Researcher: The target is a hemerythrin-like domain-containing protein from Nitrospirota: MATTSPSSRAPHPDPLRLTMREVHQKLLSLYSALIVAERLTYERIHGHVDSTDELIHLVLKDPWFTWLCPLLDLLVRIDQLLEDDAFDITSDNVQHLVSEVRTLTRPSIEGDGFERAYYEALNRAPDVVLAHFQVTRVLLAKAA

The starting minibinder is: VDDRIVDRIIDRVIRRFYRRFPPAARDPDARRRLRRFLDRNDRLFRKIVREILDDLDDYDDDDDVIRFAISRFLLYIILFFFFFREAR

The predicted pose of the binder on its target:
């Protein structure tokens, strides 16, 4: 007979699940900083974005923001793992995810994908640099 | 896409938001702010949910489709509620 009494009030800490939440939170902060930085490049060509609601619409629909999709996709995948209470998060899942995050957040002057646009955003936006550092810090803590 | 499916997704996102952020659930001002945000953007968010569901060609796995839409929509609510709030 399997126990049927999971946490019934406050979430009990699962160290691997807490790790995934922390990585997710830092990536979400990075995504937010990148959106703000990309808004500025959009505005240089297309004029002032008048409201947060307009910015949300642009991020969701406008091709100008398509280069951000790999980060959004990763954020969605992490959220889905975190939402599934029946899914046992393993050390291997976390290590694989950490590796994907590390690869995605490695800026590169080469190529024409996310890594190139990320490199360019880091060079123009201090808030992106701060968010990048906080992601890097969380990933290094998992190497122990 | 059926409006009842869209309504179910929105309701689930709201419940997931409050489960994930209990202090916001207990704060009447935060609840009012979230409700106003959702009301102001209702047409946009319904359109986005429909587009996500339409992009998923495989309707045979409705639970996975709904979970994907919930996760994506929740991320946008979190972005607006915590990261794009202007100073008071």
């Amino acid at each position: 007979m399997a126990t049927t009494s999971p946490s019934s009030r406050a979430p009990h800490p699962d160290p691997l699940r807490l790790t995934m939440r922390e990585v997710h939170q830092k990536l979400l902060s990075l995504y937010s900083a990148l959106i703000v930085a990309e808004r500025l490049t959009y505005e240089r060509i297309h004029g002032h974005v008048d409201s947060t609601d307009e910015l949300i619409h642009l991020v969701l629909k406008d091709p100008w923001f398509t280069w951000l999709c790999p980060l959004l996709d990763l954020l969605v995948r992490i959220d889905q793992l975190l939402e599934d209470d029946a899914f046992d998060i393993t050390s291997d899942n976390v290590q694989h995810l950490v590796s994907e995050v590390r690869t995605l957040t490695r800026p590169s002057i080469e190529g024409d994908g996310f890594e190139r646009a990320y490199y360019e955003a880091l060079n123009r936006a201090p808030d992106v640099v701060l968010a990048h550092f906080q992601v890097t810090r969380v990933l290094l803590a998992k190497a122990a | 896409v059926d409006d009842r499916i869209v309504d179910r997704i929105i309701d689930r996102v709201i419940r997931r938001f409050y489960r994930r952020f209990p202090p916001a659930a207990r704060d009447p001002d935060a609840r009012r702010r979230l409700r106003r945000f959702l009301d102001r953007n209702d047409r946009l968010f319904r359109k986005i949910v429909r587009e996500i569901l339409d992009d998923l060609d495989d309707y045979d796995d409705d639970d996975d489709v709904i979970r994907f839409a919930i996760s994506r929509f929740l991320l946008y609510i979190i972005l607006f509620f915590f990261f794009f709030r202007e100073a008071r």

Modeller: Every structure and outcome here is a computed prediction, with nothing measured in a lab.

Researcher: The first step makes binder substitutions p.Phe37Leu, p.Arg67His and p.Leu75Phe. Phe37 has no steady contact, Arg67 grazes target Gln80, and binder Leu75 meets target Leu75 and Val76. How does binding fare?

Modeller: Predicted binding improves, making this the baseline, which only a further gain replaces. Phe75 adds target Leu28 and Leu72, Leu37 brushes target Ile56, and His67 still grazes Gln80. Broader hydrophobic contact may help, but no substitution is isolated.

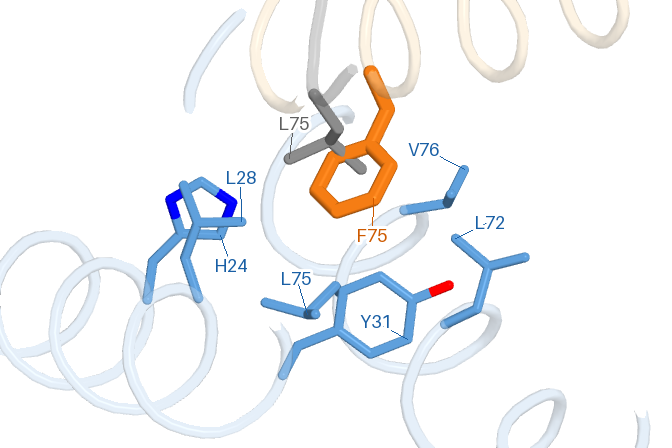
p.Leu75Phe, old side chain gray and new orange, with target Leu28, Leu72, Leu75 and Val76 in blue. Each close-up shows one of several predicted models, with close polar atoms joined by dashes; a bond that most other predictions lack is treated as absent in the text.

Researcher: Binder Phe82 has no steady target partner. Does p.Phe82Leu raise, lower or preserve binding?

Modeller: It lowers predicted binding sharply, leaving no reliable pose. The contacts don't explain why.

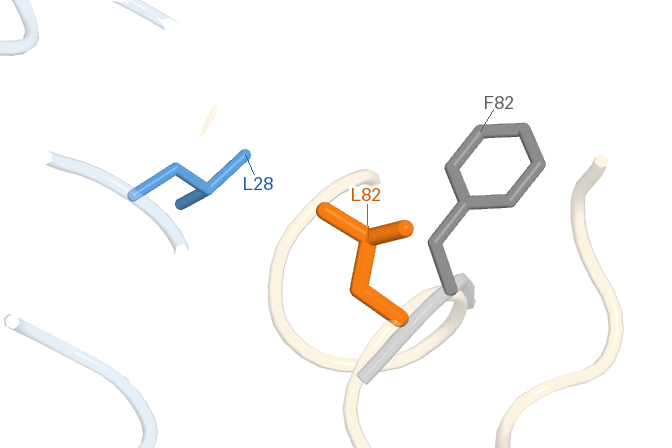
p.Phe82Leu overlaid on the earlier pose, near target Leu28.

Researcher: Binder Arg19 pairs with target Glu83, Phe45 meets target Ile56 and Leu60, and Arg72 touches target Leu72 and pairs with Asp73. Should p.Arg19His, p.Phe45Lys and p.Arg72Glu help?

Modeller: No, they are expected to hinder engagement severely, and placement becomes uncertain. Lost salt bridges or a charge on a hydrophobic patch could be responsible.

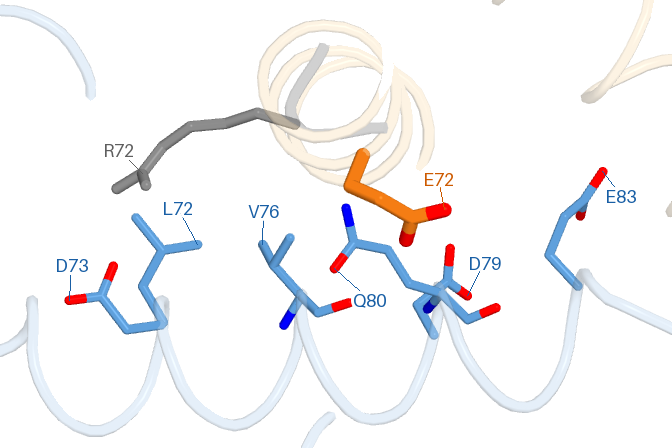
p.Arg72Glu overlaid on the earlier pose, near target Leu72 and Asp73.

Researcher: Binder Phe75 touches target Leu28, Leu72, Leu75 and Val76. What comes of p.Phe75Val?

Modeller: Improved predicted binding, and a new baseline. Val75 meets target Leu75, Val76 and Asp79, and binder Ser71 regains a hydrogen bond to Asp79 lost in the first step. A smaller side chain may let the binder's fourth helix sit better.

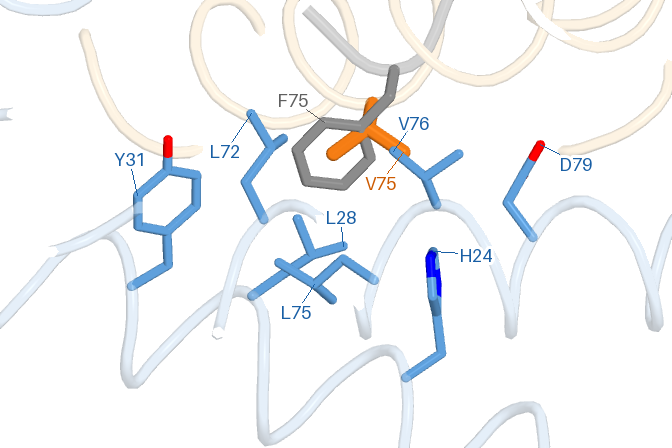
p.Phe75Val beside target Leu75, Val76 and Asp79.

Researcher: Binder Phe80 rests against target Ile56, Val59 and Leu60. Which way does p.Phe80Leu move binding?

Modeller: Far down, in the prediction. Leu80 touches target Thr52 and Ile56 but loses Val59 and Leu60, suggesting this patch needs the ring's reach.

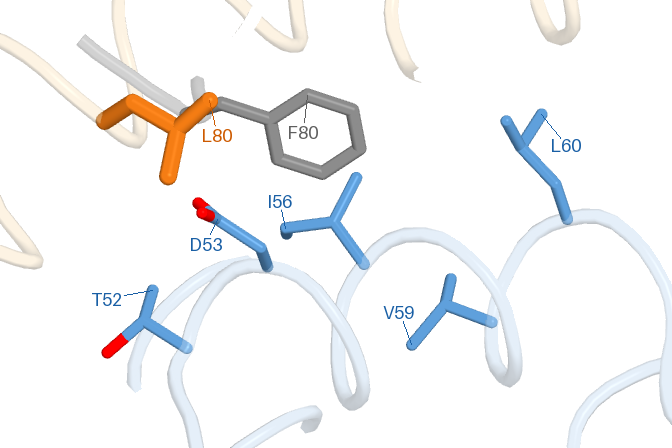
p.Phe80Leu beside target Thr52, Ile56, Val59 and Leu60.

Researcher: Binder Arg19 pairs with target Glu83, and Leu79 meets target Tyr31 and Ser32. Would p.Arg19Glu with p.Leu79Phe help?

Modeller: No, predicted engagement is far poorer. Glu19 loses the salt bridge, Phe79 adds target Ile35, and binder Phe83 leaves target Leu28 and Ser29. Charge repulsion and crowding are both plausible.

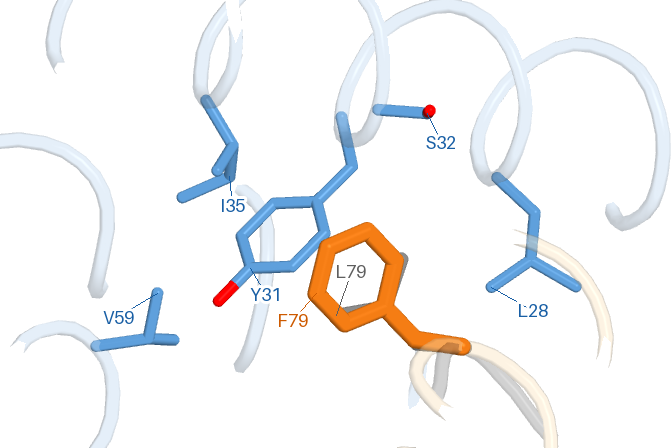
p.Leu79Phe beside target Tyr31, Ser32 and Ile35.

Researcher: Binder Pro22 grazes target Arg9, Tyr76 spans target Leu60 and Leu72, and Glu86 hydrogen-bonds to target Thr52. Characterise p.Pro22Trp, p.Tyr76Leu and p.Glu86Met together.

Modeller: Greatly impaired predicted binding, with no dependable pose. Losing the ring or the hydrogen bond might contribute.

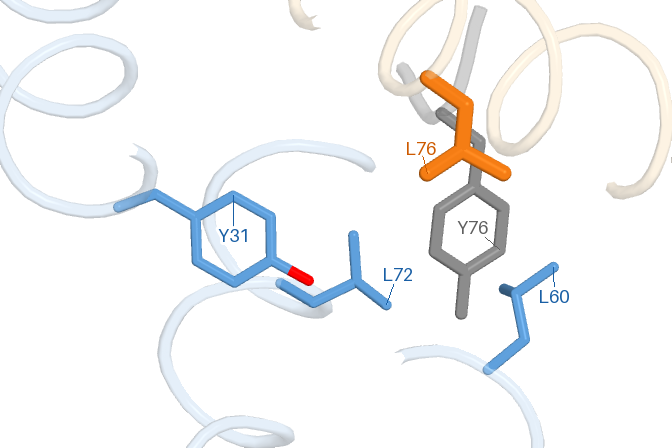
p.Tyr76Leu with target Tyr31, Leu60 and Leu72.

Researcher: Binder Arg40 pairs with target Asp53, Arg72 lies against target Leu72 and Val76, and Phe83 covers target Leu28, Ser29 and Ser32. Do p.Arg40Glu, p.Arg72Lys and p.Phe83Ile raise or lower binding?

Modeller: They lower modelled binding greatly. Lys72 keeps both partners, but Glu40 loses the salt bridge and Ile83 retains only Ser32, making those two the likelier causes.

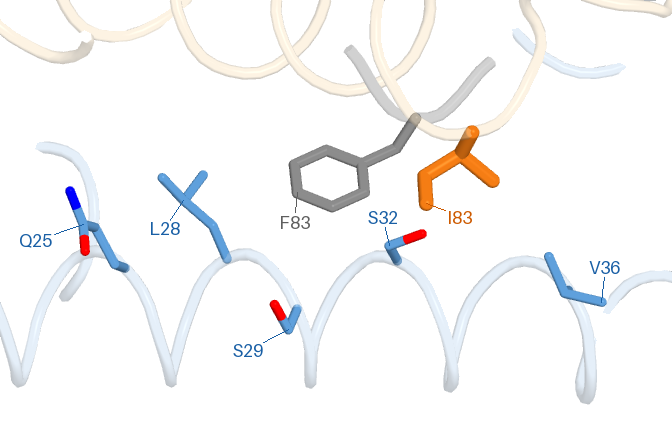
p.Phe83Ile beside target Leu28, Ser29 and Ser32.

Researcher: Binder Val65 makes no lasting target contact. Should p.Val65Ala help?

Modeller: No, predicted engagement seems about the same, probably because Ala65 also stays off the interface. The baseline keeps valine.

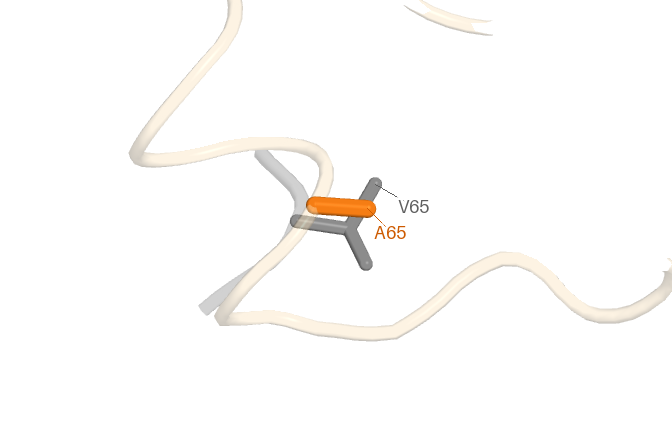
p.Val65Ala, with no target residue close enough to draw.

Researcher: In the binder's third helix, Asn41 hydrogen-bonds to target Asp53, and Phe45 meets target Ile56 and Leu60. How do p.Asn41Ala and p.Phe45Leu fare?

Modeller: Predicted binding is badly impaired, and the pose is unreliable. Removing a hydrogen bond and an aromatic surface together may unseat this helix.

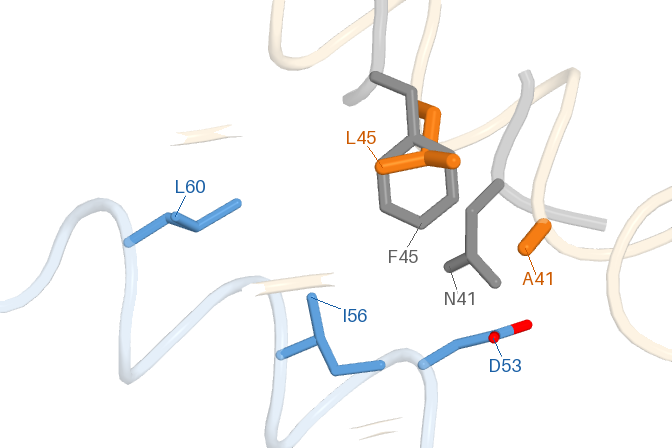
p.Phe45Leu and p.Asn41Ala with target Asp53, Ile56 and Leu60.

Researcher: Binder Ile48 touches target Leu60, Tyr76 spans target Leu60 and Leu72, and Ile78 grazes target Leu28. Where do p.Ile48Lys, p.Tyr76Phe and p.Ile78Ser take binding?

Modeller: Lower, in the prediction. Lys48 hydrogen-bonds to the backbone of target Leu60, while Phe76 and Ser78 keep their partners. Trading two isoleucines for polar residues may cost packing, though the missing tyrosine hydroxyl could matter too.

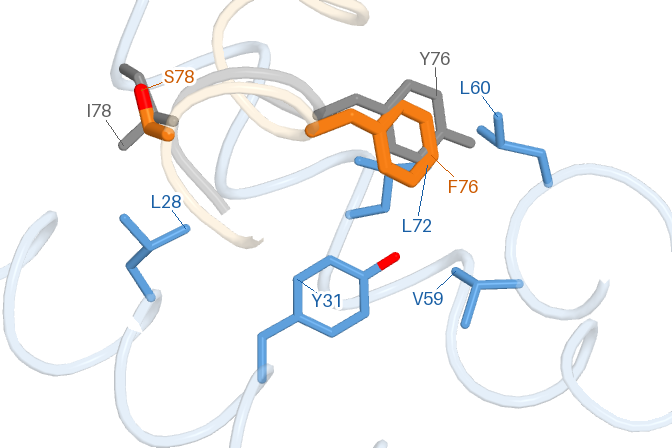
p.Tyr76Phe and p.Ile78Ser beside target Leu28, Leu60 and Leu72.

Researcher: Binder Phe82 still lacks a steady partner. Would p.Phe82Leu help on this Val75 baseline?

Modeller: No, it is expected to hinder engagement greatly. Leu82 finds no partner either, and binder Arg40 and Asn41 lose their bonds to target Asp53, suggesting an indirect effect.

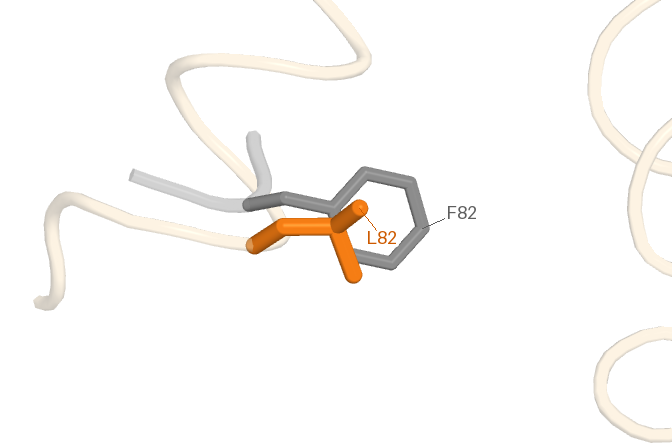
p.Phe82Leu, with no target residue within drawing distance.

Researcher: Binder Leu44 meets target His57, Leu60 and Lys61, Phe83 covers target Leu28, Ser29 and Ser32, and Arg85 grazes target Thr52. What follows from p.Leu44Gly, p.Phe83Val and p.Arg85His?

Modeller: Severely impaired predicted binding. The pose shifts, Gly44 just brushes target Asp53, Val83 keeps only Ser32, and His85 has no stable contact. Shrinking two hydrophobic side chains probably removes too much support.

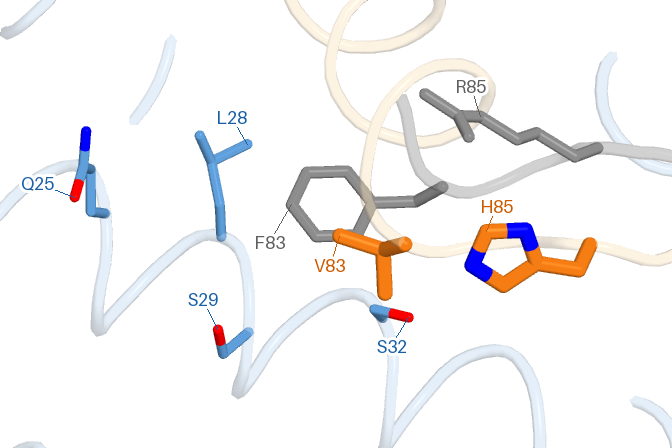
p.Phe83Val and p.Arg85His with target Leu28, Ser29 and Ser32.

Researcher: Binder Lys47 sits near the like-charged target Lys61, and Val75 touches target Leu75, Val76 and Asp79. Do p.Lys47Tyr and p.Val75Tyr raise, lower or preserve binding?

Modeller: They lower predicted binding, although Tyr47 rests against Lys61 and Tyr75 adds target Leu72 and a hydrogen bond to target His24. Bulk at binder position 75 may be costly, consistent with valine beating phenylalanine.

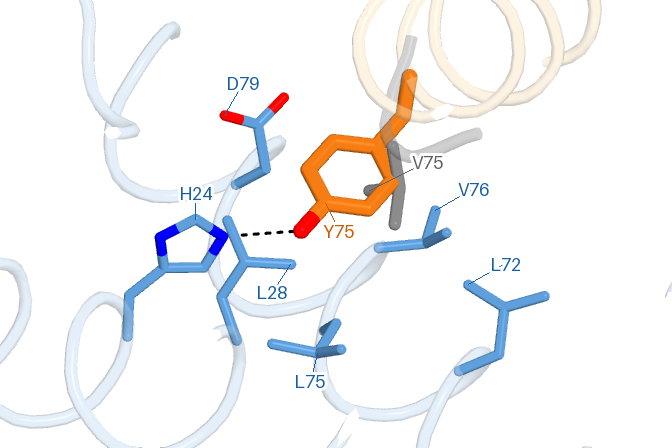
p.Val75Tyr beside target His24, Leu72, Leu75 and Val76.

Researcher: Binder Leu79 meets target Tyr31 and Ser32, while Phe82 has no steady partner. Should p.Leu79Ala with p.Phe82Leu help?

Modeller: Yes, the pair is predicted to help and joins the baseline. Ala79 keeps both partners and adds a backbone hydrogen bond to Ser32, which Leu82 now touches, and binder Phe83 gains target Ile35. Since p.Phe82Leu alone does poorly, alanine may make room for a different fit, but it is never tried alone.

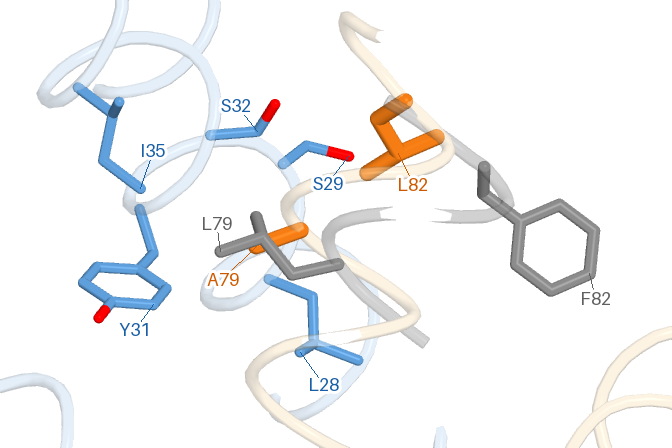
p.Leu79Ala and p.Phe82Leu beside target Tyr31, Ser32 and Ile35.

Researcher: Binder Leu37 grazes target Ile56, and Leu74 grazes target Asp79. Characterise p.Leu37Phe with p.Leu74Met.

Modeller: Greatly impaired modelled binding. Met74 still grazes Asp79, Phe37 has no steady contact, and binder Arg40 and Asn41 lose their bonds to target Asp53. These peripheral residues may influence how the third helix sits.

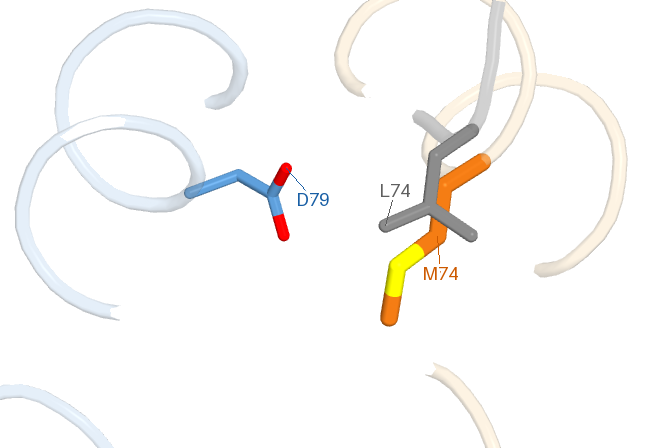
p.Leu74Met near target Asp79.

Researcher: Binder Arg40 pairs with target Asp53, Tyr76 spans target Leu60 and Leu72, and Phe80 covers target Ile56, Val59 and Leu60. Which way do p.Arg40Glu, p.Tyr76Leu and p.Phe80Leu move binding?

Modeller: Predicted binding falls steeply. Glu40 loses the salt bridge, Leu76 meets target Tyr31, Ile56, Val59 and Leu60, and Leu80 meets target Ile35 and Ile56. The rearranged packing apparently cannot replace the rings and charge pair.

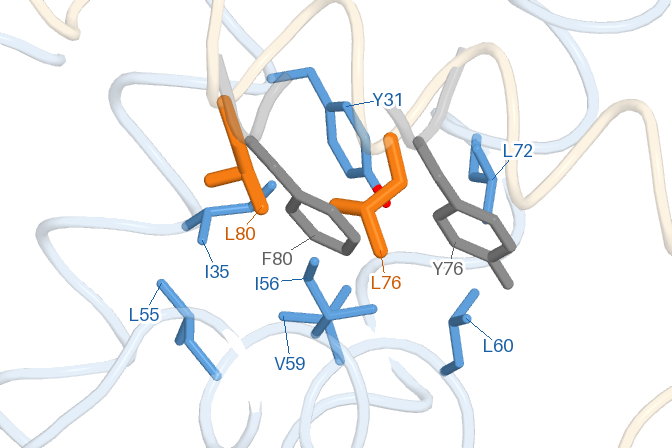
p.Tyr76Leu and p.Phe80Leu beside target Tyr31, Ile35, Ile56 and Leu60.

Researcher: With binder Tyr76 spanning target Leu60 and Leu72, would p.Tyr76Leu alone help?

Modeller: No, predicted engagement is far weaker. Leu76 keeps only Leu60, which binder Leu44 and Phe45 both lose. This step isolates the substitution and suggests the ring also steadies neighbouring contacts.

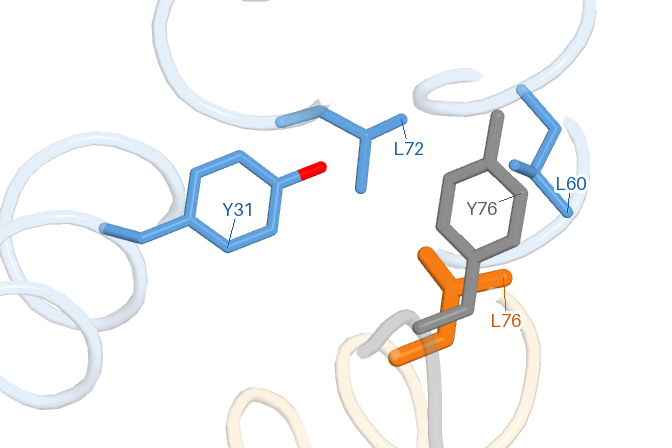
p.Tyr76Leu beside target Tyr31, Leu60 and Leu72.

Researcher: Binder Ile66 has no stable contact, and Tyr76 spans those same target leucines. How does p.Ile66Ala with p.Tyr76Leu fare?

Modeller: Predicted binding is again severely impaired. Leu76 touches only target Leu60 and Ala66 has no steady partner, so losing the tyrosine probably suffices as an explanation.

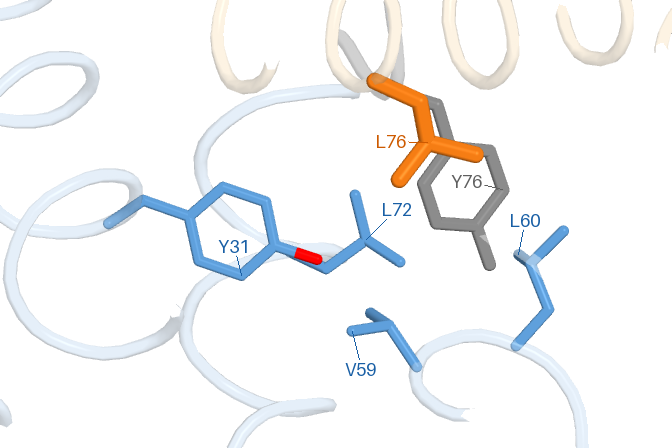
p.Tyr76Leu beside target Tyr31, Val59, Leu60 and Leu72.

Researcher: Which design is best overall?

Modeller: The baseline carrying p.Phe37Leu, p.Arg67His, p.Leu75Val, p.Leu79Ala and p.Phe82Leu, with a confidently modelled interface and far better predicted binding than the start: VDDRIVDRIIDRVIRRFYRRFPPAARDPDARRRLRRLLDRNDRLFRKIVREILDDLDDYDDDDDVIHFAISRFLVYIIAFFLFFREAR

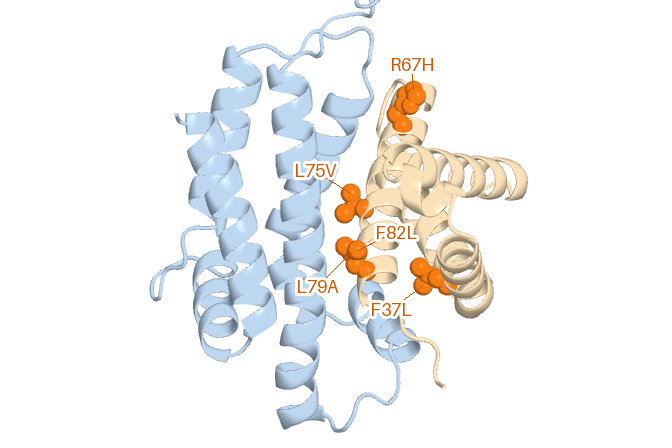
The final complex, target pale blue and binder pale orange, with side chains that differ from the start as orange spheres.

Researcher: What does this target want from a binder?

Modeller: The predictions favor aromatic rings on its hydrophobic surface: binder Tyr76 across target Leu60 and Leu72, and Phe80 over target Ile56, Val59 and Leu60. Leucine is a poor replacement for either. Binder Leu44, Phe45, Ile48 and Phe83 extend that packing, though their evidence comes from combined substitutions.

Beside the rings, they favor small side chains: binder Val75 against target Leu75 and Val76, and Ala79, together with Leu82, against target Ser32.

Around this core, they favor positive charges and hydrogen-bond donors facing the target's acids. Binder Arg16, Arg19, Arg20 and Ser71 engage the patch formed by target Asp79 and Glu83, while binder Arg40 and Asn41 hold target Asp53. The predictions argue against reversing those charges, adding bulk at binder positions 75 and 79, or assuming that a residue without target contacts is free to change.